The target, a DUF4224 domain-containing protein from Bradyrhizobium, had this sequence: MASETEILTDEECASLLLVGNVPVNGRAPLIPAAHRDRLIALGYVVHLTGRLRMTTQGRVRIYAKQLARS

The starting binder, a three-helix miniprotein of 76 residues, had this one: SLTEAEIVLLIIADALTKLDVLIEKLIAKTGSATYAYSVKDDVIKITESLVAKRESPEETRRVFAAELAFVERLVN

The two are predicted to dock like this:
């Protein structure tokens, strides 16, 4: 049985990164609704002030993946 | 035992958690979420550089000590 911490696909990680790269004045990124809903459910993305933002938990998750690769 | 990368990740996670507290205080002081999140974005860019360069735990600690102190001065 896969754990919840292992269930982000590469495509979901790419969507999370797109959300996290939006500057404060930037346009909301285009990501699949399924990715948005799941990333919110996992606590990696929130709706804040009318736009999607990456949480600190999401950012740490992305860094963990990046640092583990080598 | 923890690798250097794992130690760096722990340092970053702790620093970003502390930063979130400071950003909330900055919003309360200034009344501007836009300004406060722009300050957070500036610190995040530094974090991304540390991760991309695979900086040492010691360098990572030193950089975040300086950045958090700067943000703390904005709050106080």
């Amino acid at each position: 049985m896969a754990s919840e911490t292992e269930i982000l696909t590469d495509e979901e990680c790419a969507s999370l990164l797109l959300v996290g790269n939006v500057p404060v004045n930037g346009r909301a990124p285009l990501i699949p609704a399924a990715h948005r809903d799941r990333l919110i459910a996992l606590g990696y993305v929130v709706h804040l002030t009318g736009r999607l933002r990456m949480t600190t938990q999401g950012r740490v998750r992305i860094y963990a993946k990046q640092l583990a690769r080598s | 035992s923890l690798t250097e990368a794992e130690i760096v990740l722990l340092i970053i996670a702790d620093a970003l958690t502390k930063l979130d507290v400071l950003i909330e205080k900055l919003i309360a002081k200034t009344g501007s979420a836009t300004y406060a999140y722009s300050v957070k974005d500036d610190v995040i860019k530094i974090t991304e550089s540390l991760v991309a360069k695979r900086e040492s735990p010691e360098e990572t600690r030193r950089v975040f000590a300086a950045e958090l102190a700067f943000v703390e001065r904005l709050v106080n």

The site centred on a helical stretch of the target, where T56, R59, V60, Y63, A64 and L67 faced the binder's first two helices. Nearby lay the target's loop residues P23 and V24 and its strand residues L48 and R53. All structures and binding outcomes here were computed, and none came from an assay. Each design was built on the best so far, the incumbent, and compared with it.

The first design, L9V, shortened a helix 1 leucine that lay against the target's V60, Y63, A64 and L67. Predicted binding improved, and this became the incumbent. Valine kept only the contact with A64, so the contacts alone did not explain the gain.

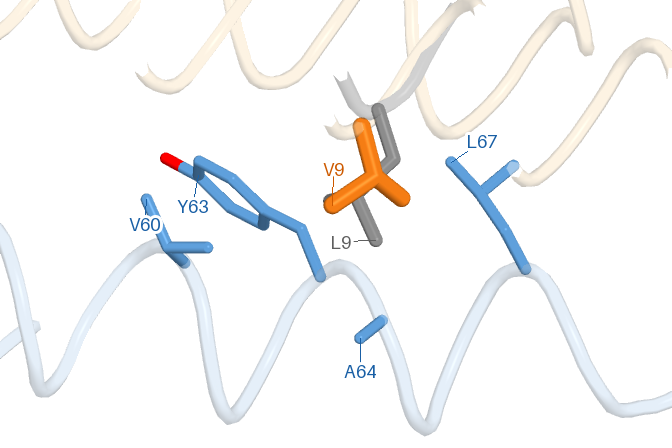
L9V beside target V60, Y63, A64 and L67, with the old side chain gray, the new one orange and target residues blue. The close-ups each come from a single predicted structure, whose polar contacts are dashed; a bond that most other predictions lack is treated as absent in the text.

A5I enlarged a helix 1 alanine that rested on target L67. The design was expected to be a weaker binder and was set aside. Isoleucine still met L67, but binder D41 lost its hydrogen bond to the backbone of target V24, suggesting that the added bulk shifted the binder.

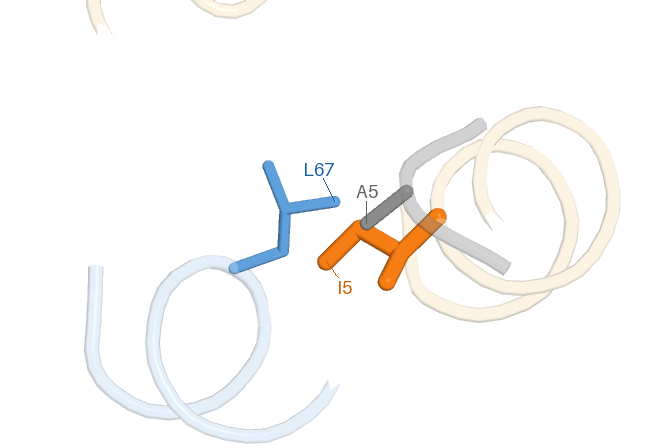
A5I beside target L67.

Y37L + E48L altered two residues of helix 2. The tyrosine had lain against target L48 and R53, while the glutamate had formed a salt bridge with target R59 and touched Y63. Predicted binding was reduced. Binder L37 reached only R53, and binder L48 lost the salt bridge, although its backbone and binder T47 gained hydrogen bonds to Y63. Losing either the ring or the charge could have been responsible.

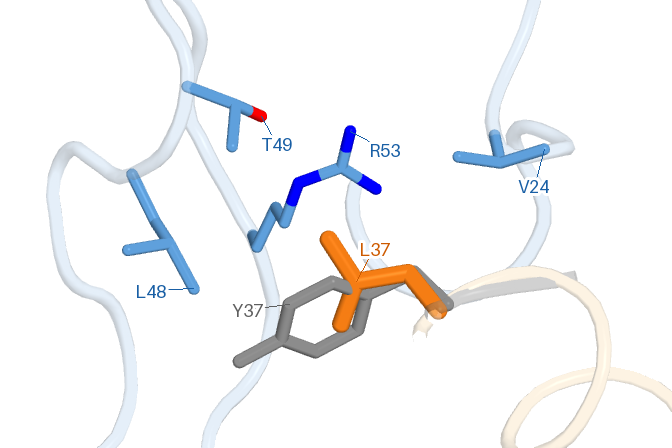
Y37L with target V24, L48, T49 and R53.

I46V + E55K changed one residue in helix 2 and one in the following loop, neither in steady contact with the target. Predicted binding was essentially unchanged, and the incumbent stayed. The new side chains found no lasting partners either, which probably explained why even a charge reversal mattered little.

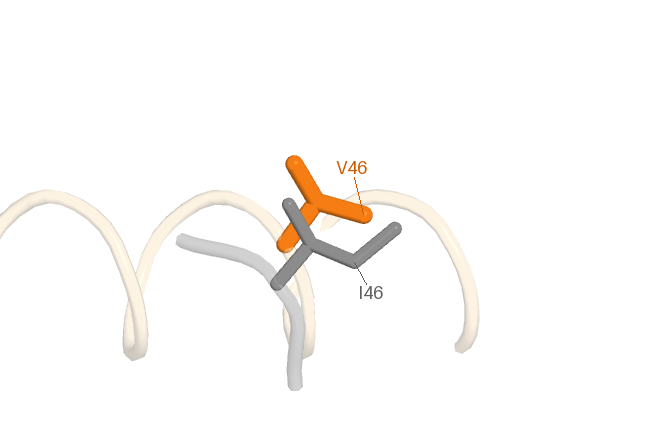
I46V, with no target residue near enough to draw.

T47R put a long, charged side chain in place of a helix 2 threonine that touched target Y63. This design was expected to be a far weaker binder. It could not be placed reliably on the target, perhaps because arginine crowded Y63 or was repelled by target R59.

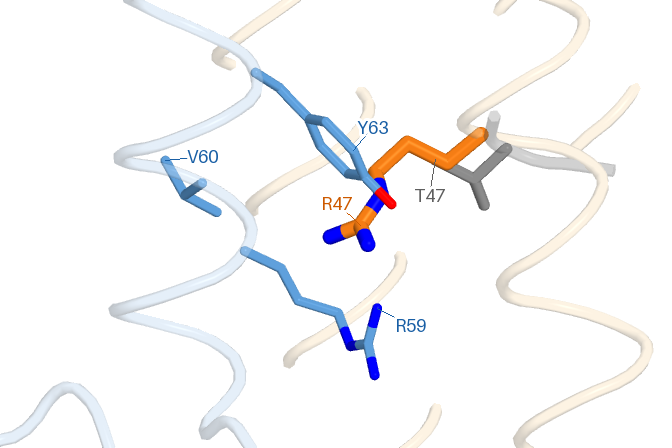
T47R laid onto the incumbent's pose, with target R59, V60 and Y63.

E48D + F70R shortened the glutamate that met target R59 and Y63, and replaced a helix 3 phenylalanine that had no steady target contact. The pair improved predicted binding and was carried forward. D48 gave up the salt bridge and hydrogen-bonded to Y63, while R70 stayed out of the interface. The shorter acid may have suited the tyrosine hydroxyl, but neither replacement was tested alone.

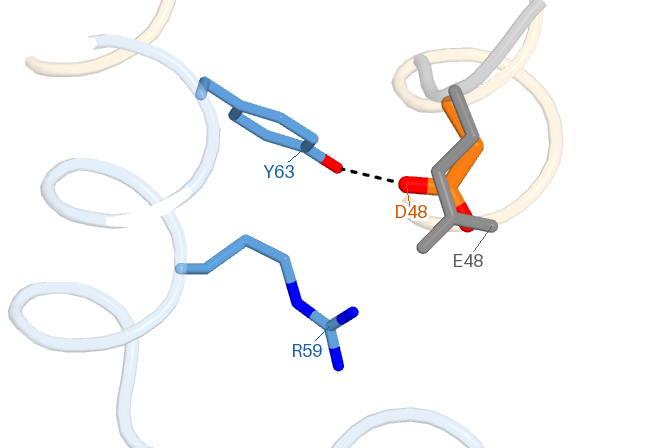
E48D beside target R59 and Y63.

I46T introduced a hydroxyl at a helix 2 position with no regular partner on the target. The design was expected to bind about as well as the incumbent and was not kept. Threonine also made no steady contact, so polarity here seemed unimportant.

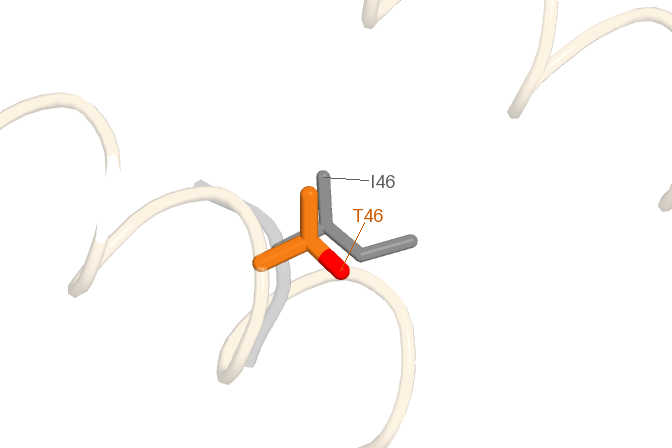
I46T, with no target residue within drawing range.

V9L + A33P restored leucine where valine touched target A64, and put proline at a helix 2 alanine that grazed target T49. Predicted binding stayed about level, leaving the incumbent in place. L9 regained target V60, Y63 and L67, and P33 settled against T49, but binder A5 and V8 lost contact with L67. Leucine may have won its contacts at its neighbours' expense, and proline may have offset that cost.

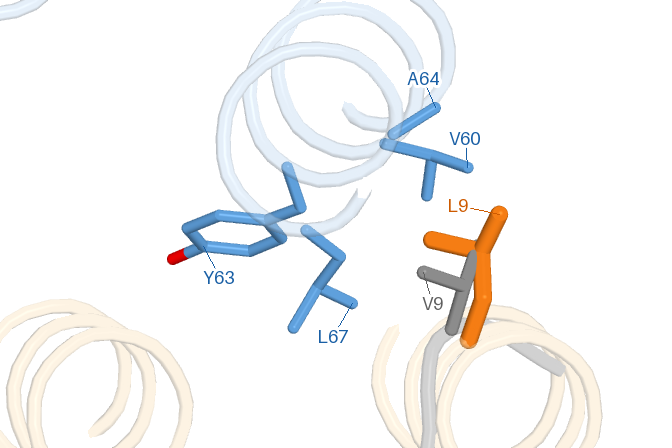
V9L among target V60, Y63, A64 and L67.

T34V + D48L made two helix 2 residues hydrophobic: a threonine that brushed target V24 and T49, and the aspartate bonded to target Y63. Predicted binding fell sharply, and no dependable bound arrangement emerged. Loss of the aspartate's hydrogen bond was a plausible cause. However, the earlier design with leucine at binder position 48 had still docked, so T34V may have contributed.

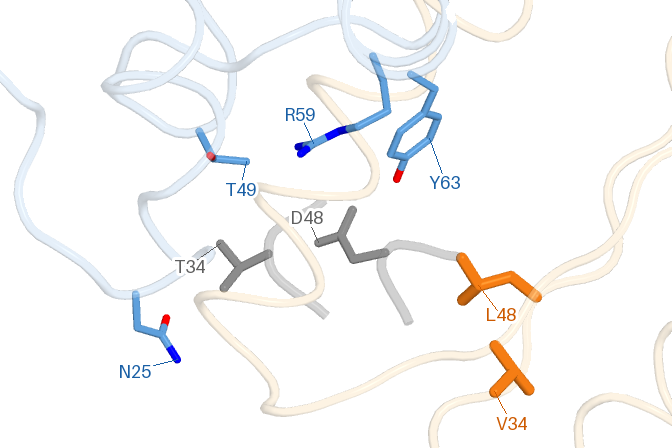
D48L and T34V laid onto the incumbent's pose, with target N25, T49, R59 and Y63.

L16H replaced a helix 1 leucine that lay in only light contact with target T56, R59 and Y63. There was little change in predicted binding, and leucine was retained. Histidine skimmed the same residues, apparently too loosely for its different chemistry to matter.

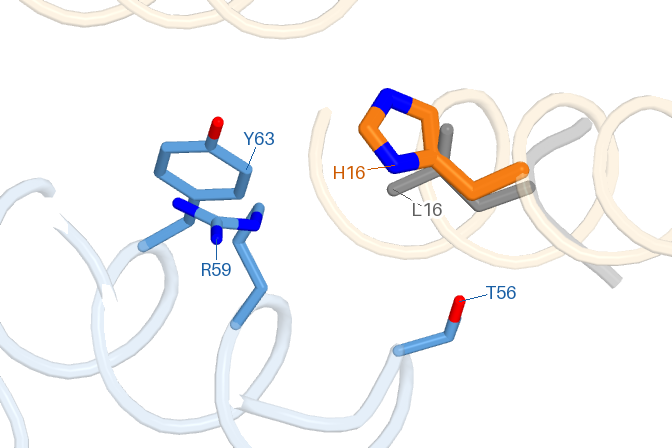
L16H near target T56, R59 and Y63.

K40Q exchanged a helix 2 lysine, hydrogen-bonded to target T56, for a neutral amide. The result was expected to be a stronger binder and became the incumbent. Glutamine bonded to target R53 instead, and binder D41 gained a contact with target P23. Removing a positive charge near the target's R53 and R59 probably eased repulsion while preserving the ability to form hydrogen bonds.

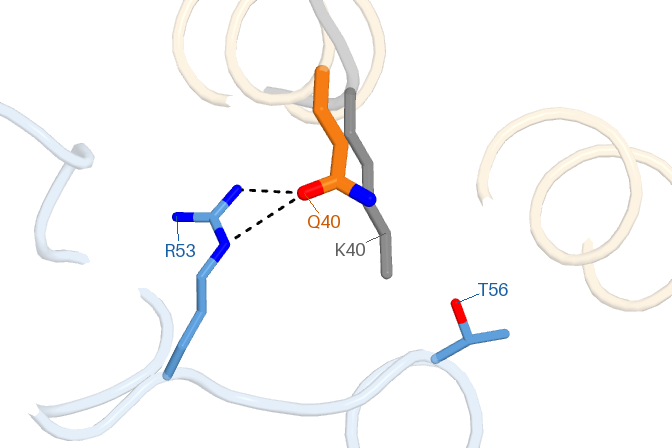
K40Q with target R53 and T56.

Q40Y placed an aromatic ring where that glutamine bonded to target R53. Predicted binding was greatly reduced. Tyrosine hydrogen-bonded to target T56 and leaned on R59, but the bond to R53 disappeared, and binder D41 lost its hold on target P23 and V24. The ring seemed to fit only by disturbing the contacts next door.

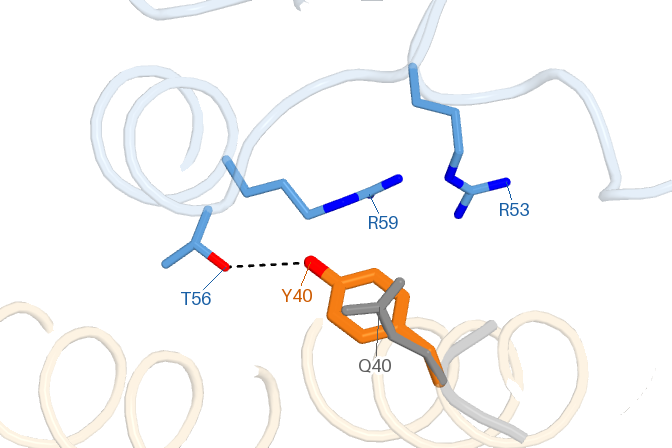
Q40Y with target R53, T56 and R59.

I46V + S49D changed two helix 2 residues that lacked steady target contacts. Predicted binding was much the same, and neither replacement was adopted. Valine and aspartate likewise stayed clear of the target, consistent with tolerant positions outside the binding face.

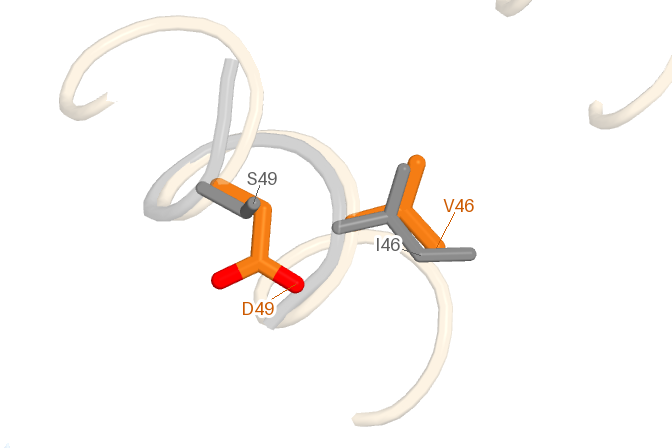
I46V and S49D, with no target residue close enough to show.

Q40Y + A66K combined tyrosine in place of the glutamine bonded to target R53 with lysine at a helix 3 alanine outside the interface. The design was expected to be a weaker binder than the incumbent. Y40 again met target T56 and R59, and binder D41 lost target P23, though it kept its bond to V24. The penalty was milder than with Q40Y alone, but K66 made no steady contact that could account for this.

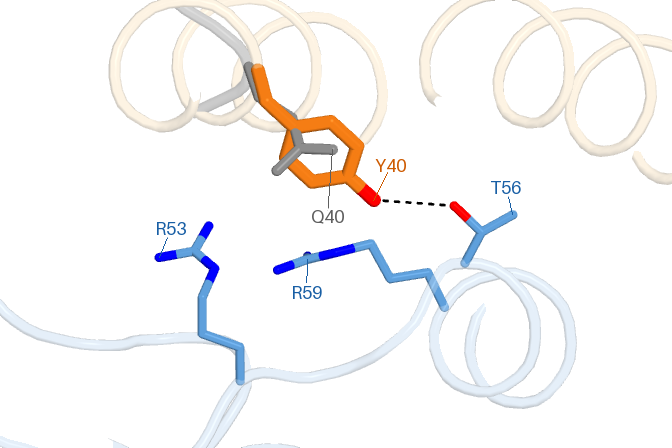
Q40Y in the paired design, beside target R53, T56 and R59.

D48W substituted the largest side chain for the aspartate that hydrogen-bonded to target Y63. Predicted binding dropped steeply, and the binder's placement became uncertain. Tryptophan presumably both removed a useful acceptor and demanded more room than was available.

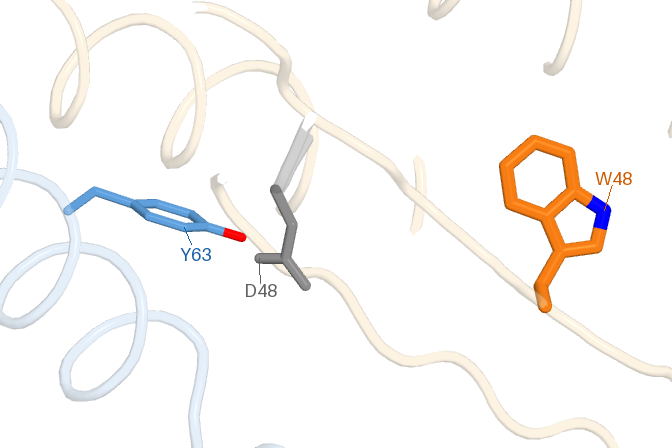
D48W laid onto the incumbent's pose, with target Y63.

A5G + D41L removed the methyl group resting on target L67 and replaced a helix 2 aspartate that touched target P23, bonded to the V24 backbone and formed a salt bridge with R53. A much weaker binder was predicted. G5 only grazed target L67 and S70, L41 only brushed P23 and V24, and binder R54 lost its hydrogen bond to the L67 backbone. Leucine could not supply the aspartate's polar bonds, and glycine may have loosened helix 1, but their effects were not separated.

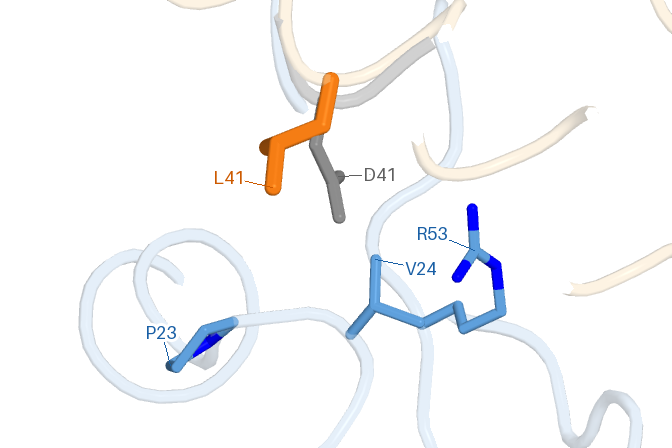
D41L beside target P23, V24 and R53.

The best design overall carried L9V + K40Q + E48D + F70R. It had a confidently modelled interface and was expected to be a far stronger binder than the start. Its sequence was: SLTEAEIVVLIIADALTKLDVLIEKLIAKTGSATYAYSVQDDVIKITDSLVAKRESPEETRRVFAAELARVERLVN

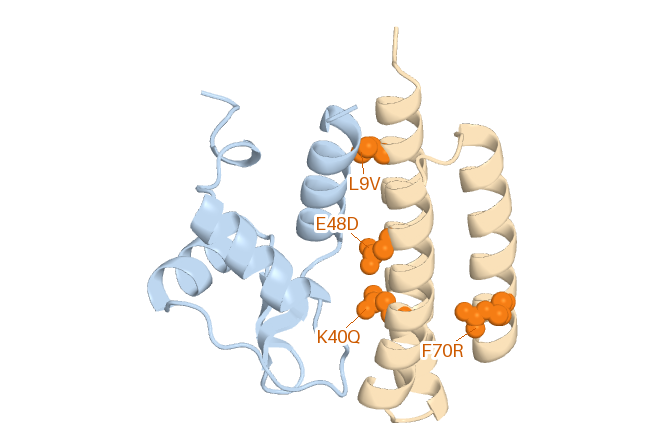
The final complex, with the target pale blue, the binder pale orange and the side chains that differ from the start as orange spheres.

Taken together, the predictions favored a binder that covered the target's V60, Y63, A64 and L67 with small or medium, mostly nonpolar side chains: A5, V8, V9, I12 and A13 from helix 1, and T47 and V51 from helix 2. Alongside these, binder I44 lay against target R59, and the ring of binder Y37 spanned target V24, L48 and R53.

Around that patch they favored well-matched polar groups on the binder: a neutral amide at 40 for target R53, an aspartate at 41 for R53 and the V24 backbone, and a short acid at 48 for target Y63. The evidence for binder positions 37 and 41, and for aspartate over glutamate at 48, came from paired replacements. Binder D20 and R54, never varied, added hydrogen bonds to target T56 and to the backbone of Q66 and L67, respectively.

Binder positions 16, 46, 49 and 55 tolerated the replacements tried. The predictions disfavored bulky side chains at 5, 47 and 48, lysine or tyrosine at 40, and designs that traded the acid at 41 or 48 for a hydrophobic residue.